Substitutions in a minibinder against an anti-sigma regulatory factor

The surface our binder covers is a patch of helices and neighboring loops, part hydrophobic and part charged. It belongs to the anti-sigma regulatory factor (a Ser/Thr protein kinase) of Eubacterium cellulosolvens, and our 71-residue minibinder meets it with two helices. Every structure here, and every gain, loss or tie, is a computational estimate rather than a measurement.

Target sequence: MNGNVTVELTIESKLENVELLTDWINTIMEGCSYPRKIQTKIDVVIDELFSNIVYYAYPDFVGKTTIRLEIPEDRSSLTMVFIDSGEEYNPLVFEDPDITLPADDRAIGGLGILVVKSLMDDIRYERKDNQNFLSLYKATT

Starting binder: MTPREIALLDARIFLRHLQIALESVEDDFADFLKRRKLGGGTDAERRHLQRLMAIHRAAIEDTEARIRRLE

Predicted structure:
């Protein structure tokens, strides 16, 4: 695969569709010769974020999520954008858990986003045009 | 699946995700130590990476304990 790659997939926001998304992204990343270790990290990020969209952006009905994948020609990085028209939901507002507290006292809702933050190099959120945009960047070289 | 079986599956999946994330942070810390030997890196970066490892290790212990309760 040569040149810059920008592709999108739009799927219904159902947990059972996570495999469609990961299969789609893995096919593209394999075609761009990304290392398996990077593909594994992206799969984890998708699992955590797509579940959040299903639960928090669309609590009462099945919506749609668009995933945009942007890959520069030199394959030095990857940008992934999650776009949905659900309720406003910024996952970046969750505080990191305070590990000095006993386990029962720790905030639970932020653990998935902590995993995502540890795997990606930059994460940005924007609400515009009644849509949520969550942009994730990973340097791969 | 029962609610208990679903919770157990979810906890086991999340444990795997935590382990993958911890490995990534540990790799970053190893790279930081190499840069430190060459005079690079900052104390703020060191503290950040150490904090992330500690958070993931605590979450792993919590999740392992939850799995034991559900089994």
């Amino acid at each position: 695969m040569n040149g810059n790659v920008t592709v999108e997939l739009t799927i219904e926001s159902k947990l059972e569709n996570v495999e469609l998304l990961t299969d789609w992204i893995n096919t593209i990343m394999e075609g761009c010769s990304y290392p398996r270790k990077i593909q594994t990290k992206i799969d984890v990020v998708i699992d955590e974020l797509f579940s959040n969209i299903v639960y928090y952006a669309y609590p009462d009905f099945v919506g749609k999520t668009t995933i945009r994948l942007e890959i520069p020609e030199d394959r030095s990085s990857l940008t992934m954008v999650f776009i949905d028209s659900g309720e406003e939901y910024n996952p970046l507002v969750f505080e990191d858990p305070d590990i000095t507290l006993p386990a029962d006292d720790r905030a639970i809702g932020g653990l998935g986003i902590l995993v995502v933050k540890s795997l990606m190099d930059d994460i940005r959120y924007e609400r515009k045009d009644n849509q949520n945009f969550l942009s994730l960047y990973k340097a791969t070289t | 699946m029962t609610p208990r079986e679903i919770a157990l599956l979810d906890a086991r999946i999340f444990l795997r995700h935590l382990q993958i994330a911890l490995e990534s942070v540990e790799d970053d810390f190893a790279d930081f130590l190499k840069r430190r030997k060459l005079g690079g890196g900052t104390d703020a970066e060191r503290r950040h990476l150490q904090r992330l490892m500690a958070i993931h290790r605590a979450a792993i212990e919590d999740t392992e304990a939850r799995i034991r309760r559900l089994e």

All substitutions are in the binder. Each mutant is built on and compared with the working design, the best so far, which is initially the starting binder.

1. Do p.Phe14Thr, p.Ile20Met, p.Ser24Tyr and p.Ile55Thr together improve binding, or are they a liability? They are predicted to be a large liability. In the working design, Phe14 and Ile20 of helix 1 rest against target Glu48 and Leu111 and target Val44, respectively, while Ser24 only grazes the surface. In helix 2, Ile55 nestles against target Pro97, Ile99 and Leu114. The mutant has no reliable pose. Its small, polar threonines may cover hydrophobic surface poorly, but no single change can be blamed.

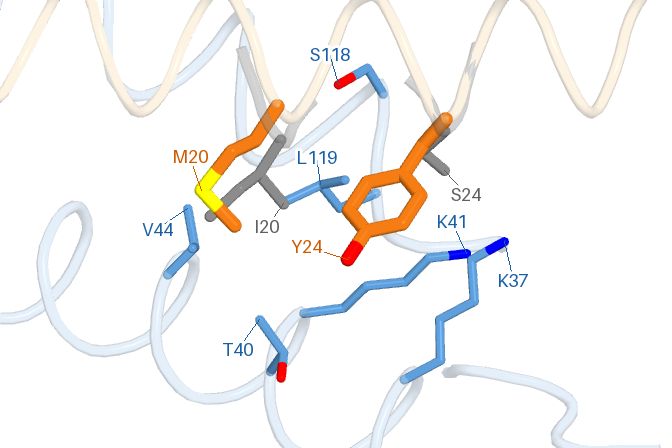
Substitutions p.Ser24Tyr and p.Ile20Met near target Lys41, Val44, Ser118 and Leu119, with old side chains gray, new ones orange and target residues blue. Here and below, any dashes link polar atoms that lie close in one sampled model; the description keeps to bonds found in a majority of the models.

2. How does the p.His56Lys mutant bind compared with the working design? It is predicted to bind far more weakly. His56, in helix 2, lies against target Leu114 and hydrogen-bonds to target Ser118. With lysine, the model cannot settle on a pose. A compact ring probably suits this spot better than a flexible chain whose charge is costly to bury.

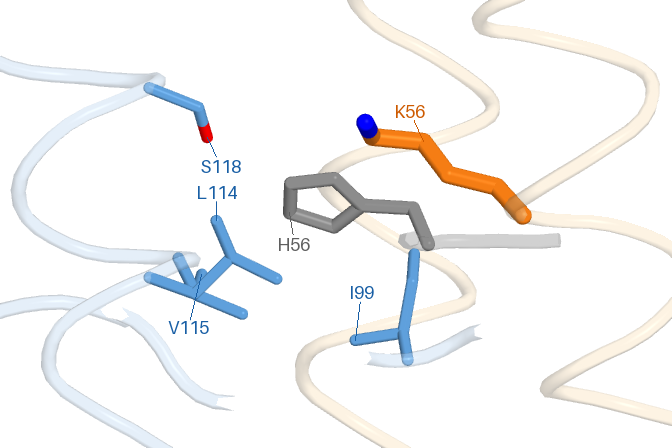
Substitution p.His56Lys with target Ile99, Leu114, Val115 and Ser118.

3. Is binding enhanced by p.His17Phe with p.Leu18Val? No, it is predicted to be diminished. In helix 1, His17 touches target Val44 and Asp47 and hydrogen-bonds to target Glu48, while Leu18 brushes target Val115. No trustworthy pose emerges. Phenylalanine keeps a ring but cannot form that hydrogen bond, which may matter, although the shorter valine could also contribute.

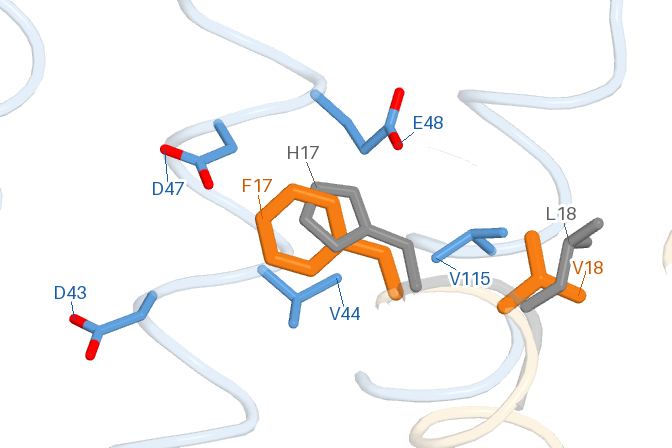
Substitutions p.His17Phe and p.Leu18Val laid onto the earlier design's pose, near target Val44, Asp47, Glu48 and Val115.

4. Do p.Phe14Leu and p.Ala21Lys help binding or hinder it? They are predicted to hinder it greatly. Leucine offers target Glu48 and Leu111 less surface than Phe14 does. Ala21, also in helix 1, fits against target Val115 and Leu119, an unlikely home for a long, charged lysine. Either could explain why the mutant's placement is uncertain.

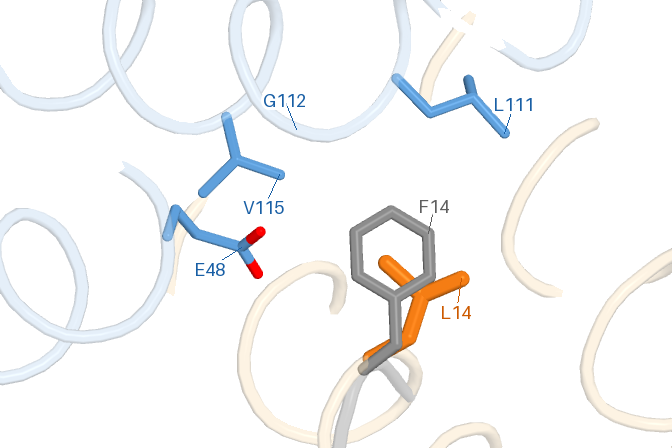
Substitution p.Phe14Leu laid onto the earlier design's pose, with target Glu48, Leu111, Gly112 and Val115.

5. How does a mutant carrying p.Ile20Thr, p.Asp27Thr, p.Ile55Phe and p.Asp62Phe compare? Its predicted binding is far weaker. It alters both isoleucines' hydrophobic contacts and removes the acids from two salt bridges, binder Asp27 to target Lys37 and binder Asp62 to target Arg106. Without a dependable pose, we cannot tell which change matters.

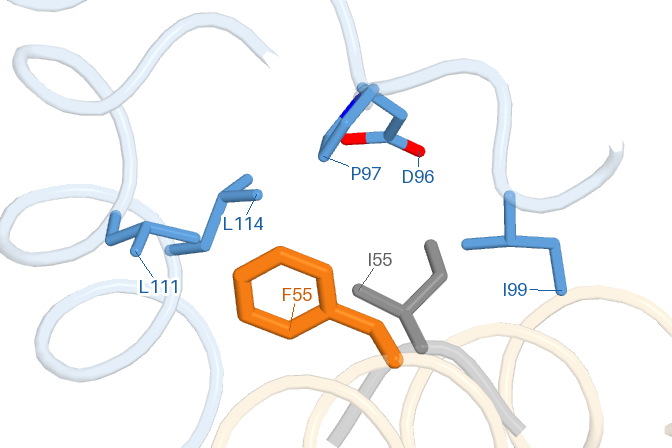
Substitution p.Ile55Phe with target Asp96, Pro97, Ile99, Leu111 and Leu114.

6. Do p.Ala21Pro and p.Ile55Ser enhance binding? No, the prediction is a steep decline. Proline may distort helix 1 just where Ala21 meets target Val115 and Leu119, and serine has little with which to cover target Pro97, Ile99 and Leu114. Both are inferences, since the model finds no convincing pose.

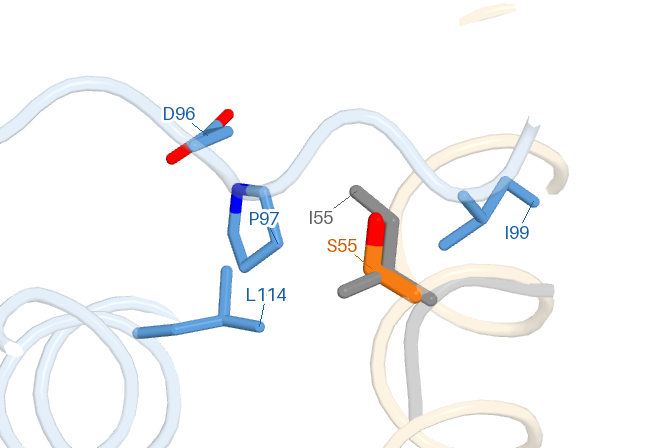
Substitution p.Ile55Ser laid onto the earlier design's pose, with target Asp96, Pro97, Ile99 and Leu114.

7. Are p.Leu18Tyr, p.Glu23Val, p.Ile55Lys and p.His56Arg an asset or a liability? They are a severe predicted liability. Binder Leu18 and Glu23 only skim target Val115 and Lys37, respectively, but Ile55 and His56 both lean on target Leu114. Two positive charges beside that leucine are a plausible cause, though the mutant cannot be placed reliably enough to check.

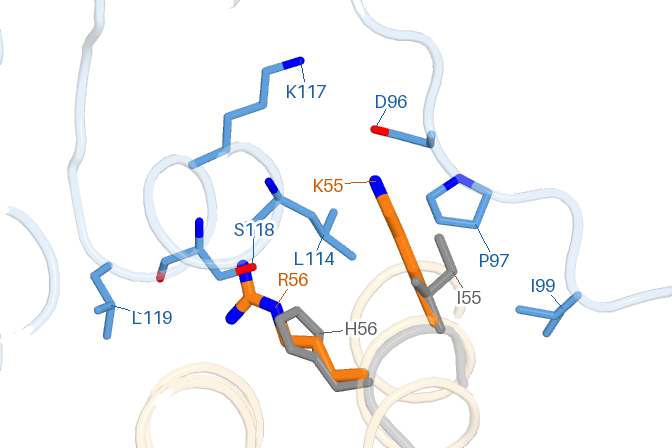
Substitutions p.Ile55Lys and p.His56Arg laid onto the earlier design's pose, near target Pro97, Ile99, Leu114 and Ser118.

8. How does the mutant with p.Asp10Arg and p.Arg51Lys compare with the working design? It is predicted to bind more tightly. Asp10, in helix 1, has no steady target contact, and arginine there just reaches target Leu15. In helix 2, Arg51 forms a salt bridge with target Asp96 that lysine does not hold in this model. These contacts hardly explain the gain, though exchanging an acid for a base near acidic target residues may help. Both substitutions enter the working design.

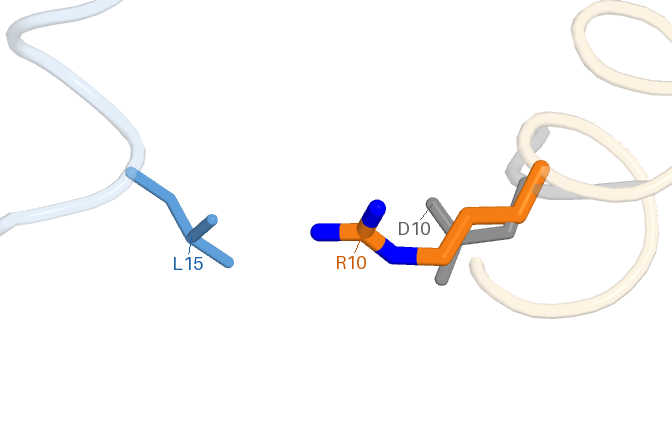
Substitution p.Asp10Arg with target Leu15.

9. Is binding enhanced by p.Phe14Tyr, p.Ser24Pro, p.Leu52Tyr and p.Ile55Ser? No, it is predicted to fall sharply. Binder Ser24 now hydrogen-bonds to target Lys41 and the backbone of target Ser118, and proline can do neither. The tyrosines add bulk at position 14, by target Leu111, and at position 52, which lightly touches target Leu114 and Ser118. Serine again strips away the hydrophobic side chain of Ile55. The pose is unresolved, and so is the blame.

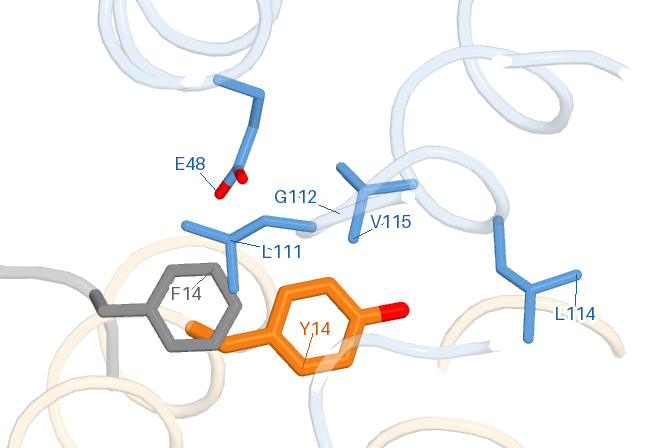
Substitution p.Phe14Tyr with target Glu48, Leu111, Gly112, Leu114 and Val115.

10. Does p.Asp62Tyr improve binding, or is it a liability? It is a predicted liability. Position 62, in helix 2, trades its salt bridge with target Arg106 for contact with target Leu111, and the binder shifts. Binder Phe14 loses Leu111 and meets target Asp47, while binder His17 loses its hydrogen bond to target Glu48. The large ring seems to win its contact at the expense of helix 1.

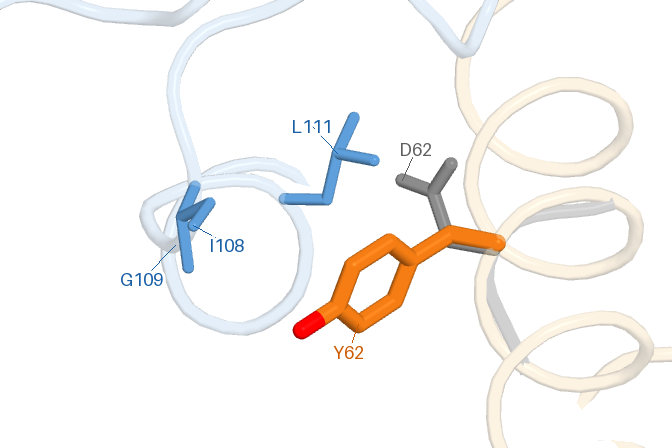
Substitution p.Asp62Tyr with target Ile108, Gly109 and Leu111, the old binder laid onto the new pose.

11. How does the mutant with p.His17Tyr and p.Leu18Ile bind? Far more weakly than the working design, the prediction says. Tyrosine can hydrogen-bond, but may be too long to reach target Glu48 as His17 does while fitting against target Val44 and Asp47. Isoleucine adds branching near the backbone beside target Val115. No firm pose is available to separate these effects.

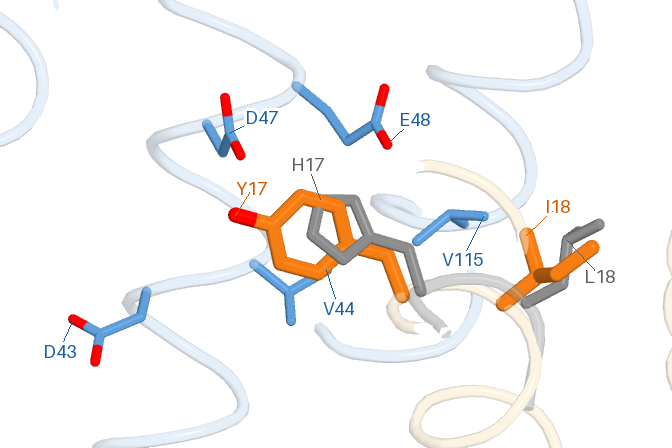
Substitutions p.His17Tyr and p.Leu18Ile laid onto the earlier design's pose, near target Val44, Asp47, Glu48 and Val115.

12. Do p.Phe14Met and p.Ser24Trp enhance binding? No, predicted binding is diminished. Methionine keeps the contact with target Leu111 but loses target Glu48. Tryptophan lies against target Lys41 and Leu119 in place of serine's two hydrogen bonds. Binder His17 and Leu18 gain contact with target Val115, while binder Ala58 loses target Ile99. The added packing apparently fails to repay the losses.

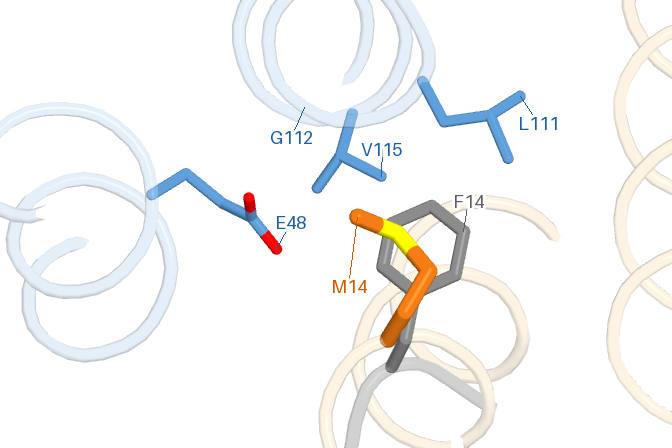
Substitution p.Phe14Met with target Glu48, Leu111, Gly112 and Val115.

13. Does p.Thr63Gln help binding or hinder it? It is predicted to help. Neither residue at this helix 2 position steadily touches the target, so contacts do not explain the result. Glutamine favors helices more than threonine does and may steady the binder itself. The substitution is carried forward.

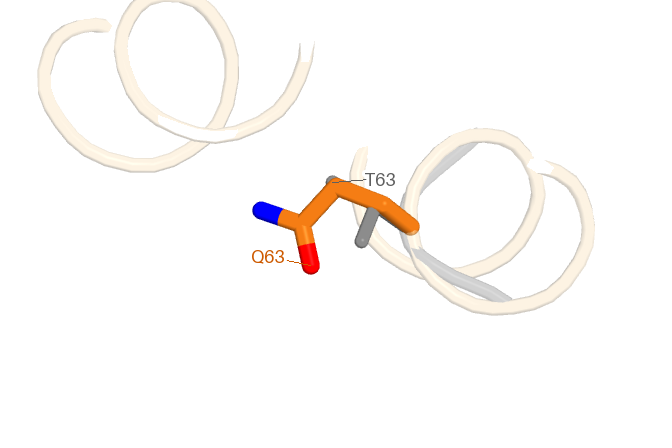
Substitution p.Thr63Gln, with no target residue close enough to be drawn.

14. How does the mutant with p.Lys51Arg and p.Arg66Tyr compare? It is expected to bind far more weakly. Arg51 restores the salt bridge with target Asp96, and position 66, also in helix 2, stays clear of the target. Meanwhile, binder Ile55 loses contact with target Asp96 and Pro97, and binder Ser24 switches its hydrogen bond from the backbone of target Ser118 to target Lys41. Whichever substitution is responsible, regaining a salt bridge guarantees nothing.

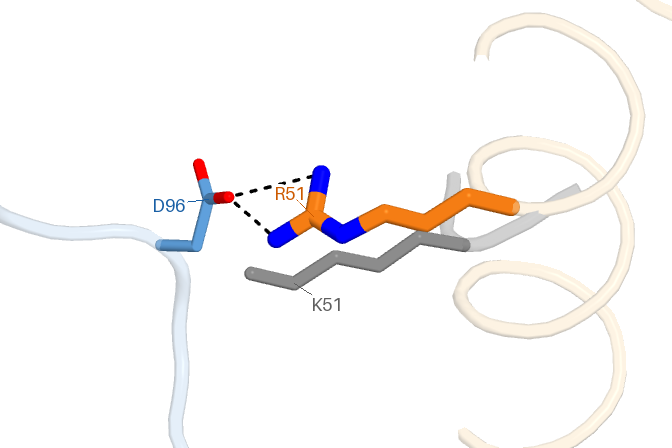
Substitution p.Lys51Arg with target Asp96.

15. Is binding enhanced by p.Asp62Gln? No, in the model it is essentially unaltered. Binder Asp62 touches target Ala103 and pairs with target Arg106. Glutamine instead rests against target Ile99 and hydrogen-bonds to its backbone, while binder Ile55 loses target Pro97. One polar attachment to the target's loop seems able to replace another. The working design keeps Asp62.

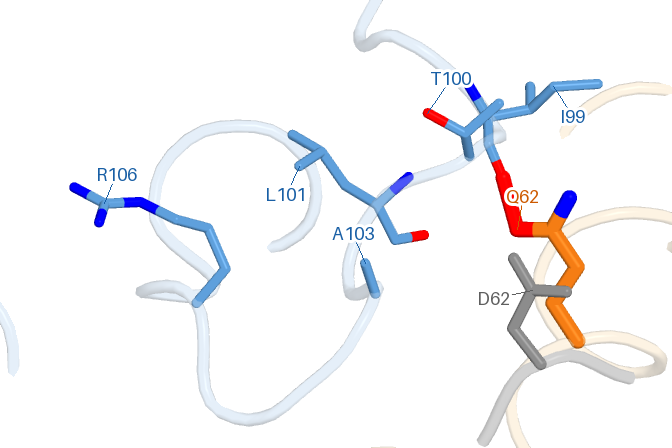
Substitution p.Asp62Gln with target Ile99, Thr100, Leu101, Ala103 and Arg106.

16. Do p.Ser24Ala, p.Val25Thr, p.Arg47Gln and p.His56Tyr improve binding, or are they a liability? They are predicted to improve it. Tyr56 keeps histidine's contact with target Leu114 and hydrogen bond to target Ser118. It adds packing against target Val115 and Ser118, plus hydrogen bonds to the backbone of Leu114 and Val115. Binder Ala24 gives up serine's bond to the Ser118 backbone, position 25 still only grazes Ser118, and binder position 47 remains out of contact. Binder Ile20 also gains target Leu119, and binder Leu52 gains Leu114. The tyrosine's ring and hydroxyl are the likeliest contributors, but are never tested alone. All four substitutions are kept.

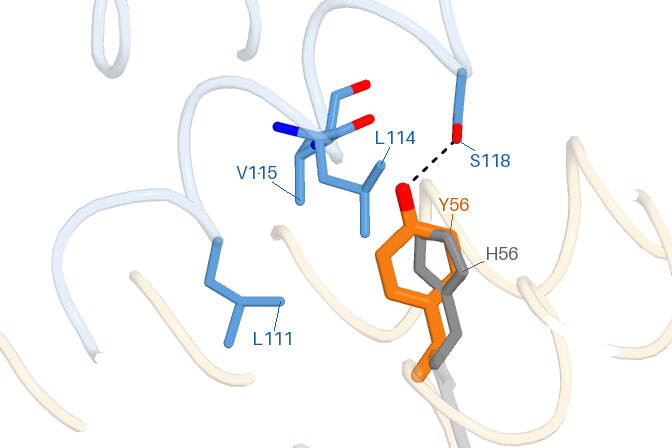
Substitution p.His56Tyr with target Leu111, Leu114, Val115 and Ser118.

17. How does the mutant with p.Ile20Val and p.Asp31Glu bind? It is predicted to bind far more weakly than the working design. Binder Ile20 spans target Val44 and Leu119, whereas the shorter valine meets only target Thr40. Position 31, also in helix 1, makes no steady contact either way. The binder shifts, and although its Arg10 gains a salt bridge with target Asp47, its Phe14 loses target Leu111 and its His17 loses target Val44 and the hydrogen bond to Glu48. Isoleucine may help hold helix 1 in register, though the pair is not separated.

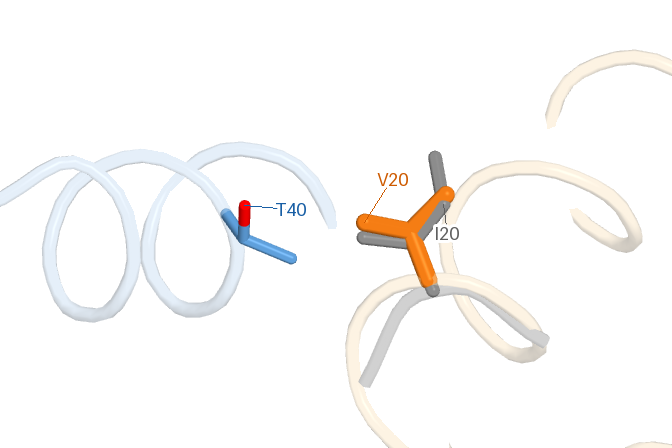
Substitution p.Ile20Val with target Thr40, the old binder laid onto the new pose.

The best design overall is mutant 16, which carries p.Asp10Arg, p.Ser24Ala, p.Val25Thr, p.Arg47Gln, p.Arg51Lys, p.His56Tyr and p.Thr63Gln. Its interface is modelled with confidence, and it is predicted to bind far better than the starting binder.

Final binder: MTPREIALLRARIFLRHLQIALEATEDDFADFLKRRKLGGGTDAERQHLQKLMAIYRAAIEDQEARIRRLE

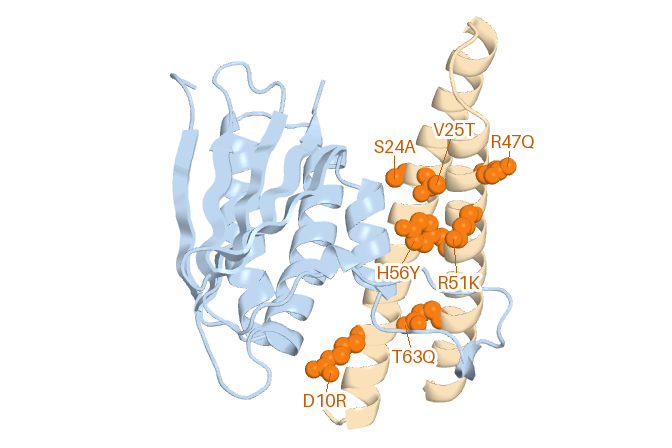
The whole final complex, target pale blue and binder pale orange, with side chains that differ from the start shown as orange spheres.

So what does this target want? On binder helix 1, the predictions favor phenylalanine at 14 against target Glu48 and Leu111, histidine at 17 bonding to target Glu48, isoleucine at 20 across target Val44 and Leu119, and a small alanine at 21 against target Val115. On helix 2, they favor isoleucine at 55 against target Pro97, Ile99 and Leu114, and a hydrogen-bonding ring at 56, tyrosine in the best design, against target Leu114, Val115 and Ser118. Most of these preferences rest on grouped substitutions and are provisional.

Around that core, the final model pairs binder Asp27, Lys51 and Asp62 with target Lys37, Asp96 and Arg106, respectively, although the Lys51 bridge is absent from earlier models and glutamine serves about as well at 62. Away from the interface, glutamine is favored over threonine at 63. The predictions argue against lysine at 56 and tyrosine at 62 and, less directly, against prolines in helix 1 and polar or charged residues in the hydrophobic core of the interface.